User: The target is a DUF2147 domain-containing protein from Pseudomonadota.

Target sequence: MKISLKSISVGVALSTLSVAAMAADPIVGTWQTYEDNQPKAQVQISQTGSTFTGKIVAGNTEKAKSFVGKTVLTGVKAQGNGKYAGKAKDPRWGFGLGANISVSGSTLTLSVPVKGSQTWKKIK

Starting nanobody: QVQLVESGGGLVQPGGSLRLSCAASGFTFSFYLMTWVRQAPGKGPEWIATILDKEHIPYADSTKGRFTISRDNAKNTLYLQMTSLKPEDTALYYCARYRFLRIFDPPLKYRGPGTQVTVSS

Predicted complex (target, then binder):
Amino acid sequence: MKISLKSISVGVALSTLSVAAMAADPIVGTWQTYEDNQPKAQVQISQTGSTFTGKIVAGNTEKAKSFVGKTVLTGVKAQGNGKYAGKAKDPRWGFGLGANISVSGSTLTLSVPVKGSQTWKKIK
Amino acid sequence: QVQLVESGGGLVQPGGSLRLSCAASGFTFSFYLMTWVRQAPGKGPEWIATILDKEHIPYADSTKGRFTISRDNAKNTLYLQMTSLKPEDTALYYCARYRFLRIFDPPLKYRGPGTQVTVSS
Repeated sequence: MKISLKSISVGVALSTLSVAAMAADPIVGTWQTYEDNQPKAQVQISQTGSTFTGKIVAGNTEKAKSFVGKTVLTGVKAQGNGKYAGKAKDPRWGFGLGANISVSGSTLTLSVPVKGSQTWKKIK
Repeated sequence: QVQLVESGGGLVQPGGSLRLSCAASGFTFSFYLMTWVRQAPGKGPEWIATILDKEHIPYADSTKGRFTISRDNAKNTLYLQMTSLKPEDTALYYCARYRFLRIFDPPLKYRGPGTQVTVSS
């Protein structure tokens, strides 16, 4: 009886949009990366369970195109307030370091503990 | 004026050991990731190991367990201890200030001239 579930939503009719289960986490999507203010690659961030993974799906240069399919973010988990932590991987050599990510609107900031950060822009 | 100068290479027989050093100047050494890379004749650069601090030391599989990277921040020096050397370890070895988040730049932008290691009977 599907209608009986509506009695649960009566005081909450507008919340039946089920935004929680259907709404993608703000980090999910396709992001344009930059190095020295030059676009380099497009990274698709997807979610499996509570974990996010980032893979290169397009390259702005021939070298970046050669890395399509490589994982650059692994083990990423939300920490609340638009912040995430996980590993950033170097696709040249495959090792990773702990990284912090903050997302605000269409801007993603990726930083690695000692020195280094990148800012990505959401394109989808 | 980043300067990196490798030393300690030479001719060694299979099974032998060598310790490479890299003297650094022109930057605050302790603030940077440092790496060893080797290049054999006719091949591209091969990453060996990177050191951030004593708890963050990734190694390549080909040299893991035989090679040990270390640093002395007071002496601005990076080290590579090599043991159980094999003929396939013959290469030019150089240290580099590592650029983790610049993966599409030319590799090893800040490196030394290298020190030759030759493993031969």

Advisor: All structures and binding effects here are computed, not measured.

User: Compare the nanobody's p.Leu52Asp variant with the starting design: which binds the target more tightly?

Advisor: Neither; they are predicted to be equivalent. In CDR2, Leu52 rests against target Val114, whereas aspartate forms a salt bridge with target Lys115. The trade appears even, so the starting design remains the incumbent.

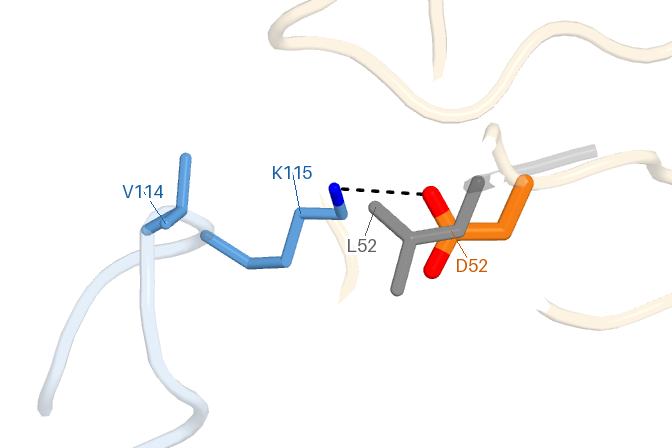
Binder p.Leu52Asp, old side chain gray and new orange, with target Val114 and Lys115 in blue. These views use one predicted model apiece and draw its polar contacts as dashes; the description keeps to bonds found in a majority of the models.

User: Consider p.Asp105Gly. Does it raise, lower, or preserve binding?

Advisor: It lowers predicted binding and is dropped. Asp105 in CDR3 sits near the like charges of target Glu35 and Asp36, so removing it might seem helpful. However, this candidate cannot be placed reliably on the target, leaving the cause unclear.

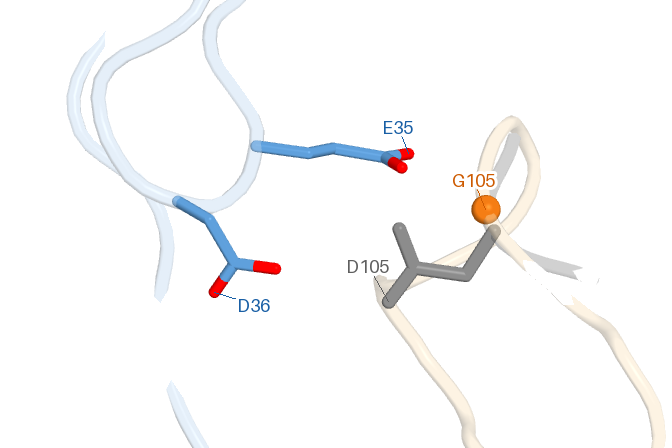
Binder p.Asp105Gly with target Glu35 and Asp36.

User: Give me a call on p.Leu52Asp/p.Pro58Ala/p.Tyr98Val: keep, cut, or indifferent?

Advisor: Indifferent; modelled binding is flat, and the incumbent stays. In CDR2, Asp52 only grazes target Leu97, while Ala58 preserves proline's contact with target Phe95. In CDR3, Val98 still meets target Trp93 but loses tyrosine's packing against Phe95 and hydrogen bond to Asp90. Individual effects could be small or could cancel.

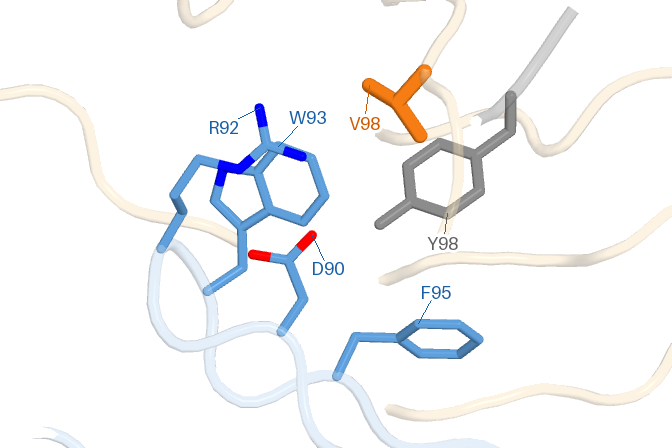
Binder p.Tyr98Val with target Asp90, Arg92, Trp93 and Phe95.

User: Can you tell me if p.Phe104Asp makes this a weaker binder?

Advisor: Not weaker; it is predicted to be far stronger, and becomes the incumbent. Phe104 in CDR3 lies against target Glu35, Lys40, Ala41, Ala64 and Phe67. Aspartate instead makes a salt bridge with target Lys40 and a hydrogen bond to Thr61, suggesting that a compact polar group suits this spot better than a ring.

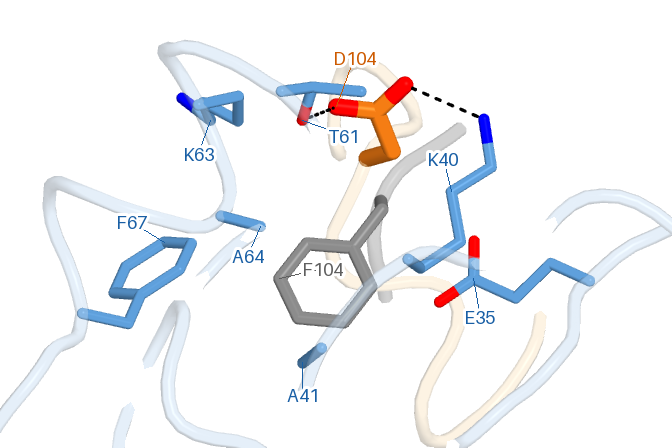
Binder p.Phe104Asp with target Glu35, Lys40, Thr61 and Phe67.

User: Report the expected outcome of p.Phe31Asp/p.Pro58Ala/p.Tyr98Ala relative to the incumbent.

Advisor: Likely much improved, so all three carry forward. Position 31 in CDR1 only brushes the target before and after. Ala58 adds target Trp93 to proline's Phe95 contact. Ala98 retains only target Trp93, giving up hydrogen bonds to Asp90 and Arg92.

Meanwhile, binder Leu33 gains both target aromatics, and binder Thr50 hydrogen-bonds to Trp93. Less bulk may let these rings settle against the nanobody, but no single substitution can take the credit.

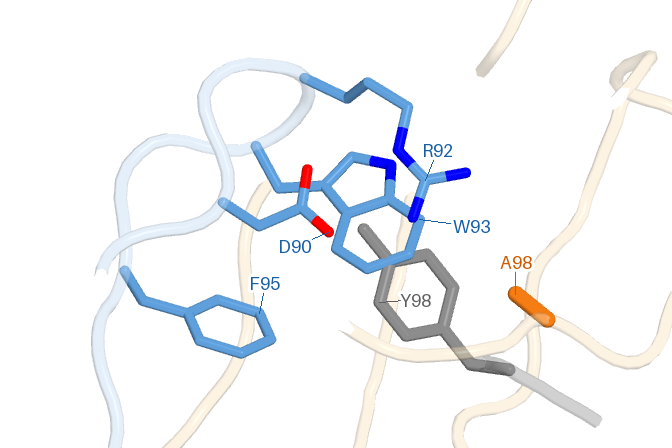
Binder p.Tyr98Ala with target Asp90, Arg92, Trp93 and Phe95.

User: Say whether p.Leu33Tyr raises binding.

Advisor: It doesn't; predicted binding falls sharply, so leucine stays. Leu33 in CDR1 touches target Trp93 and Phe95, whereas tyrosine touches Phe95 and Leu97. Binder Thr50 also loses its hydrogen bond to Trp93, so the larger ring probably disturbs the fit around that tryptophan.

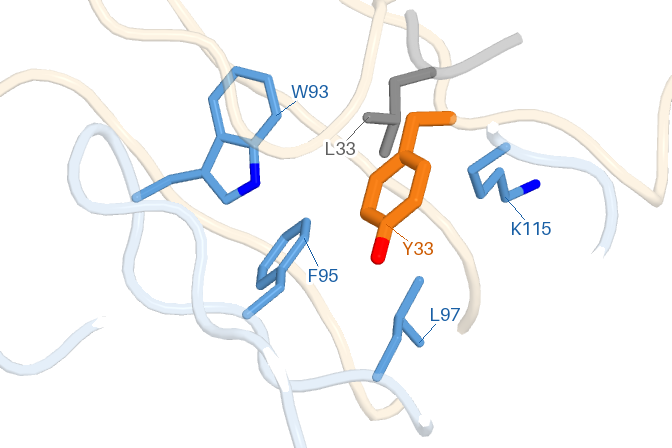
Binder p.Leu33Tyr with target Trp93, Phe95 and Leu97.

User: Compare p.Asp105Phe with the incumbent: which binds more tightly?

Advisor: The incumbent, by a wide predicted margin. Asp105 makes a backbone hydrogen bond to target Lys63, while phenylalanine finds no lasting partner. Binder Leu33 and Thr50 also lose target Phe95, suggesting a disturbance that spreads beyond CDR3.

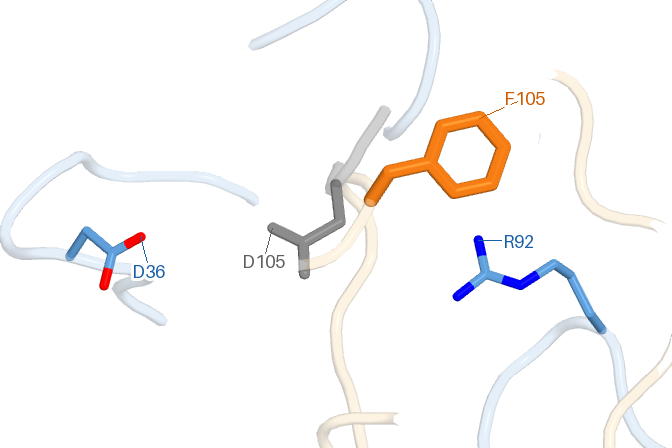
Binder p.Asp105Phe with target Asp36 and Arg92.

User: Consider p.Asp104Tyr. Does it raise, lower, or preserve binding?

Advisor: It lowers computed binding and is set aside. Tyrosine keeps the backbone hydrogen bond to target Glu35 but forfeits the Lys40 salt bridge and Thr61 hydrogen bond. Like phenylalanine, it seems poorly matched to these polar partners.

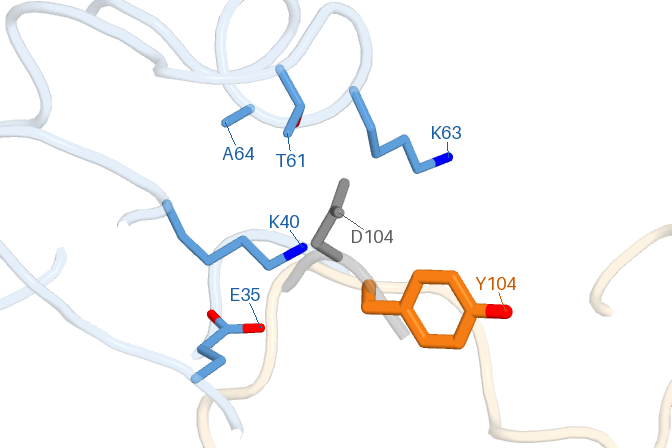
Binder p.Asp104Tyr with target Glu35, Lys40 and Thr61.

User: Give me a call on p.Pro106Asp: keep, cut, or indifferent?

Advisor: Keep; predicted binding improves, making this candidate the incumbent. Pro106 in CDR3 scarcely reaches target Lys63, and aspartate holds no consistent contact. Binder Arg102 newly touches target Gln118, but the contacts do not clearly explain the gain.

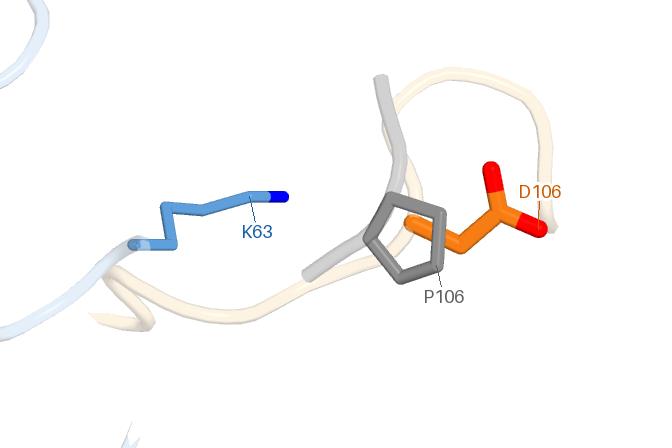
Binder p.Pro106Asp with target Lys63.

User: Does p.Thr50Ile make this a weaker binder?

Advisor: Yes, weaker in the prediction, so threonine stays in CDR2. Isoleucine still meets target Trp93 and Phe95 and adds Leu97, but lacks the hydroxyl to hydrogen-bond with Trp93. That bond may matter more than the extra hydrophobic contact.

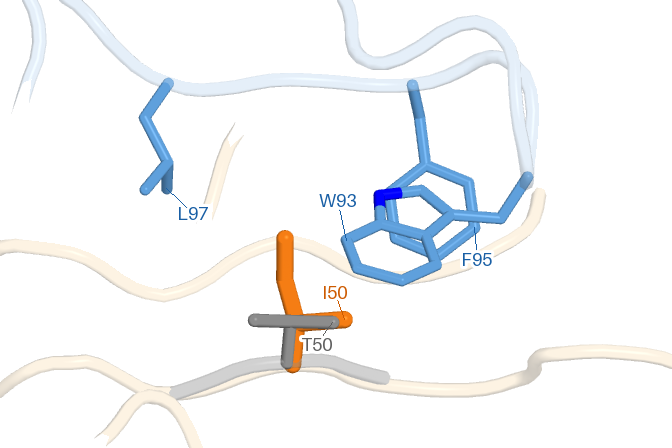
Binder p.Thr50Ile, the old binder laid onto the new pose, with target Trp93, Phe95 and Leu97.

User: Report the expected outcome of p.Phe100Tyr relative to the incumbent.

Advisor: Likely comparable, so the incumbent holds. Phe100 in CDR3 nestles among target Ala88, Lys89, Asp90, Leu97, Val112 and Lys115. Tyrosine keeps most of this packing and adds hydrogen bonds to the target backbone, which may only repay the cost of taking its hydroxyl out of water.

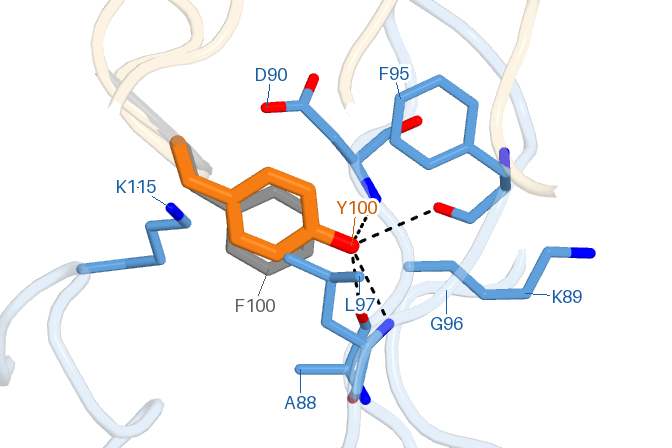
Binder p.Phe100Tyr with target Ala88, Asp90, Phe95 and Leu97.

User: Say whether p.Phe100Leu raises binding.

Advisor: It doesn't; modelled binding drops, and phenylalanine stays. Leucine occupies the same site but no longer reaches target Lys89 or Lys115. It probably fills the space less completely than a flat ring.

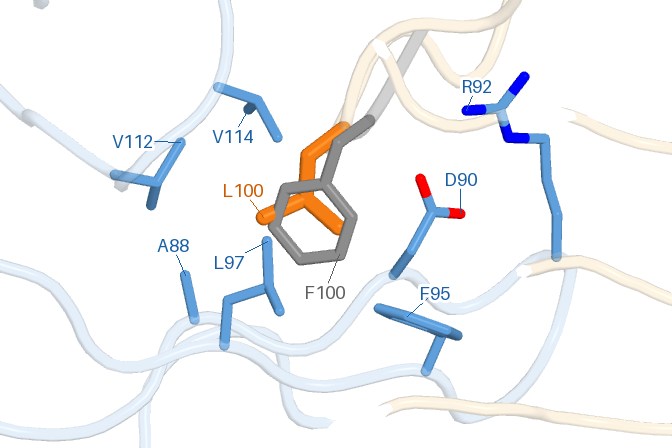
Binder p.Phe100Leu with target Ala88, Asp90, Leu97 and Val112.

User: Compare p.Asp104Asn with the incumbent: which binds more tightly?

Advisor: Neither; the predictions look equivalent, so aspartate remains. Asparagine loses the salt bridge but still touches target Lys40 and keeps the hydrogen bonds to Thr61 and Glu35. Size and hydrogen bonding therefore seem more important here than charge.

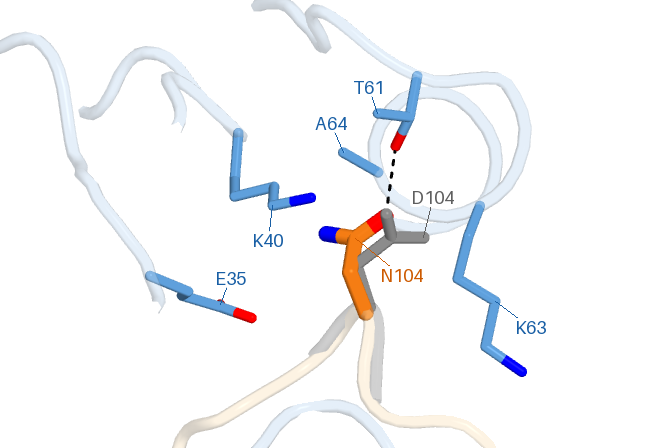
Binder p.Asp104Asn with target Glu35, Lys40 and Thr61.

User: Consider p.Phe100Trp. Does it raise, lower, or preserve binding?

Advisor: It is expected to lower binding and is not kept. Tryptophan loses target Ala88 while spreading onto Trp93, Phe95 and Gly96. Despite the broader contact, its double ring may be too large to sit as phenylalanine does.

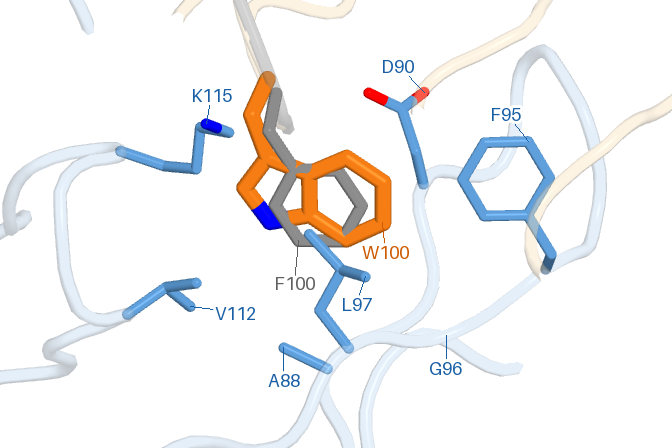
Binder p.Phe100Trp with target Ala88, Phe95, Gly96 and Leu97.

User: Give me a call on p.Pro107Glu: keep, cut, or indifferent?

Advisor: Cut; predicted binding worsens. Pro107 in CDR3 merely skims target Lys63, whereas glutamate forms a salt bridge with target Arg92 and a hydrogen bond to Trp93. However, binder Arg102 loses target Ser117 and Gln118. Proline's rigidity may help hold the loop in place.

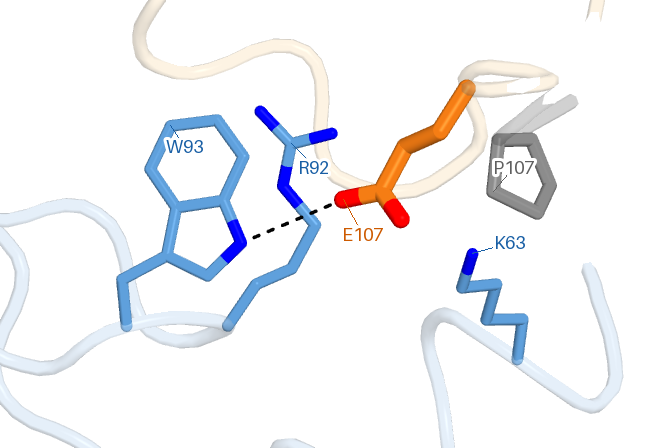
Binder p.Pro107Glu with target Lys63, Arg92 and Trp93.

User: Which candidate ranks best overall?

Advisor: The one carrying p.Phe31Asp/p.Pro58Ala/p.Tyr98Ala/p.Phe104Asp/p.Pro106Asp. Its interface is confidently modelled, and it is predicted to bind far better than the start.

Its sequence: QVQLVESGGGLVQPGGSLRLSCAASGFTFSDYLMTWVRQAPGKGPEWIATILDKEHIAYADSTKGRFTISRDNAKNTLYLQMTSLKPEDTALYYCARARFLRIDDDPLKYRGPGTQVTVSS

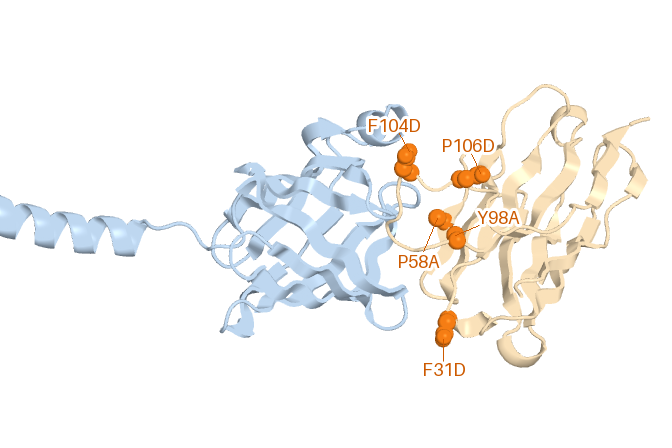
The whole final complex, target pale blue and binder pale orange, with side chains that differ from the start as orange spheres.

User: What does this target want from a binder?

Advisor: The predictions favor modest side chains around target Trp93 and Phe95: binder Leu33, a hydrogen-bonding Thr50, and alanines at 58 and 98, though those alanines are supported only as a set with Asp31. In CDR3, they favor a single aromatic ring at 100 against target Ala88, Leu97 and Val112, and aspartate or asparagine at 104 facing target Lys40 and Thr61. Binder Asp105, Asp106 and Pro107 are also preferred, for less certain reasons.

They disfavor tyrosine at binder position 33, isoleucine at 50, leucine or tryptophan at 100, aromatics at 104, glycine or phenylalanine at 105, and glutamate at 107. A side chain that fits its site appears to count for more than one that simply adds contacts.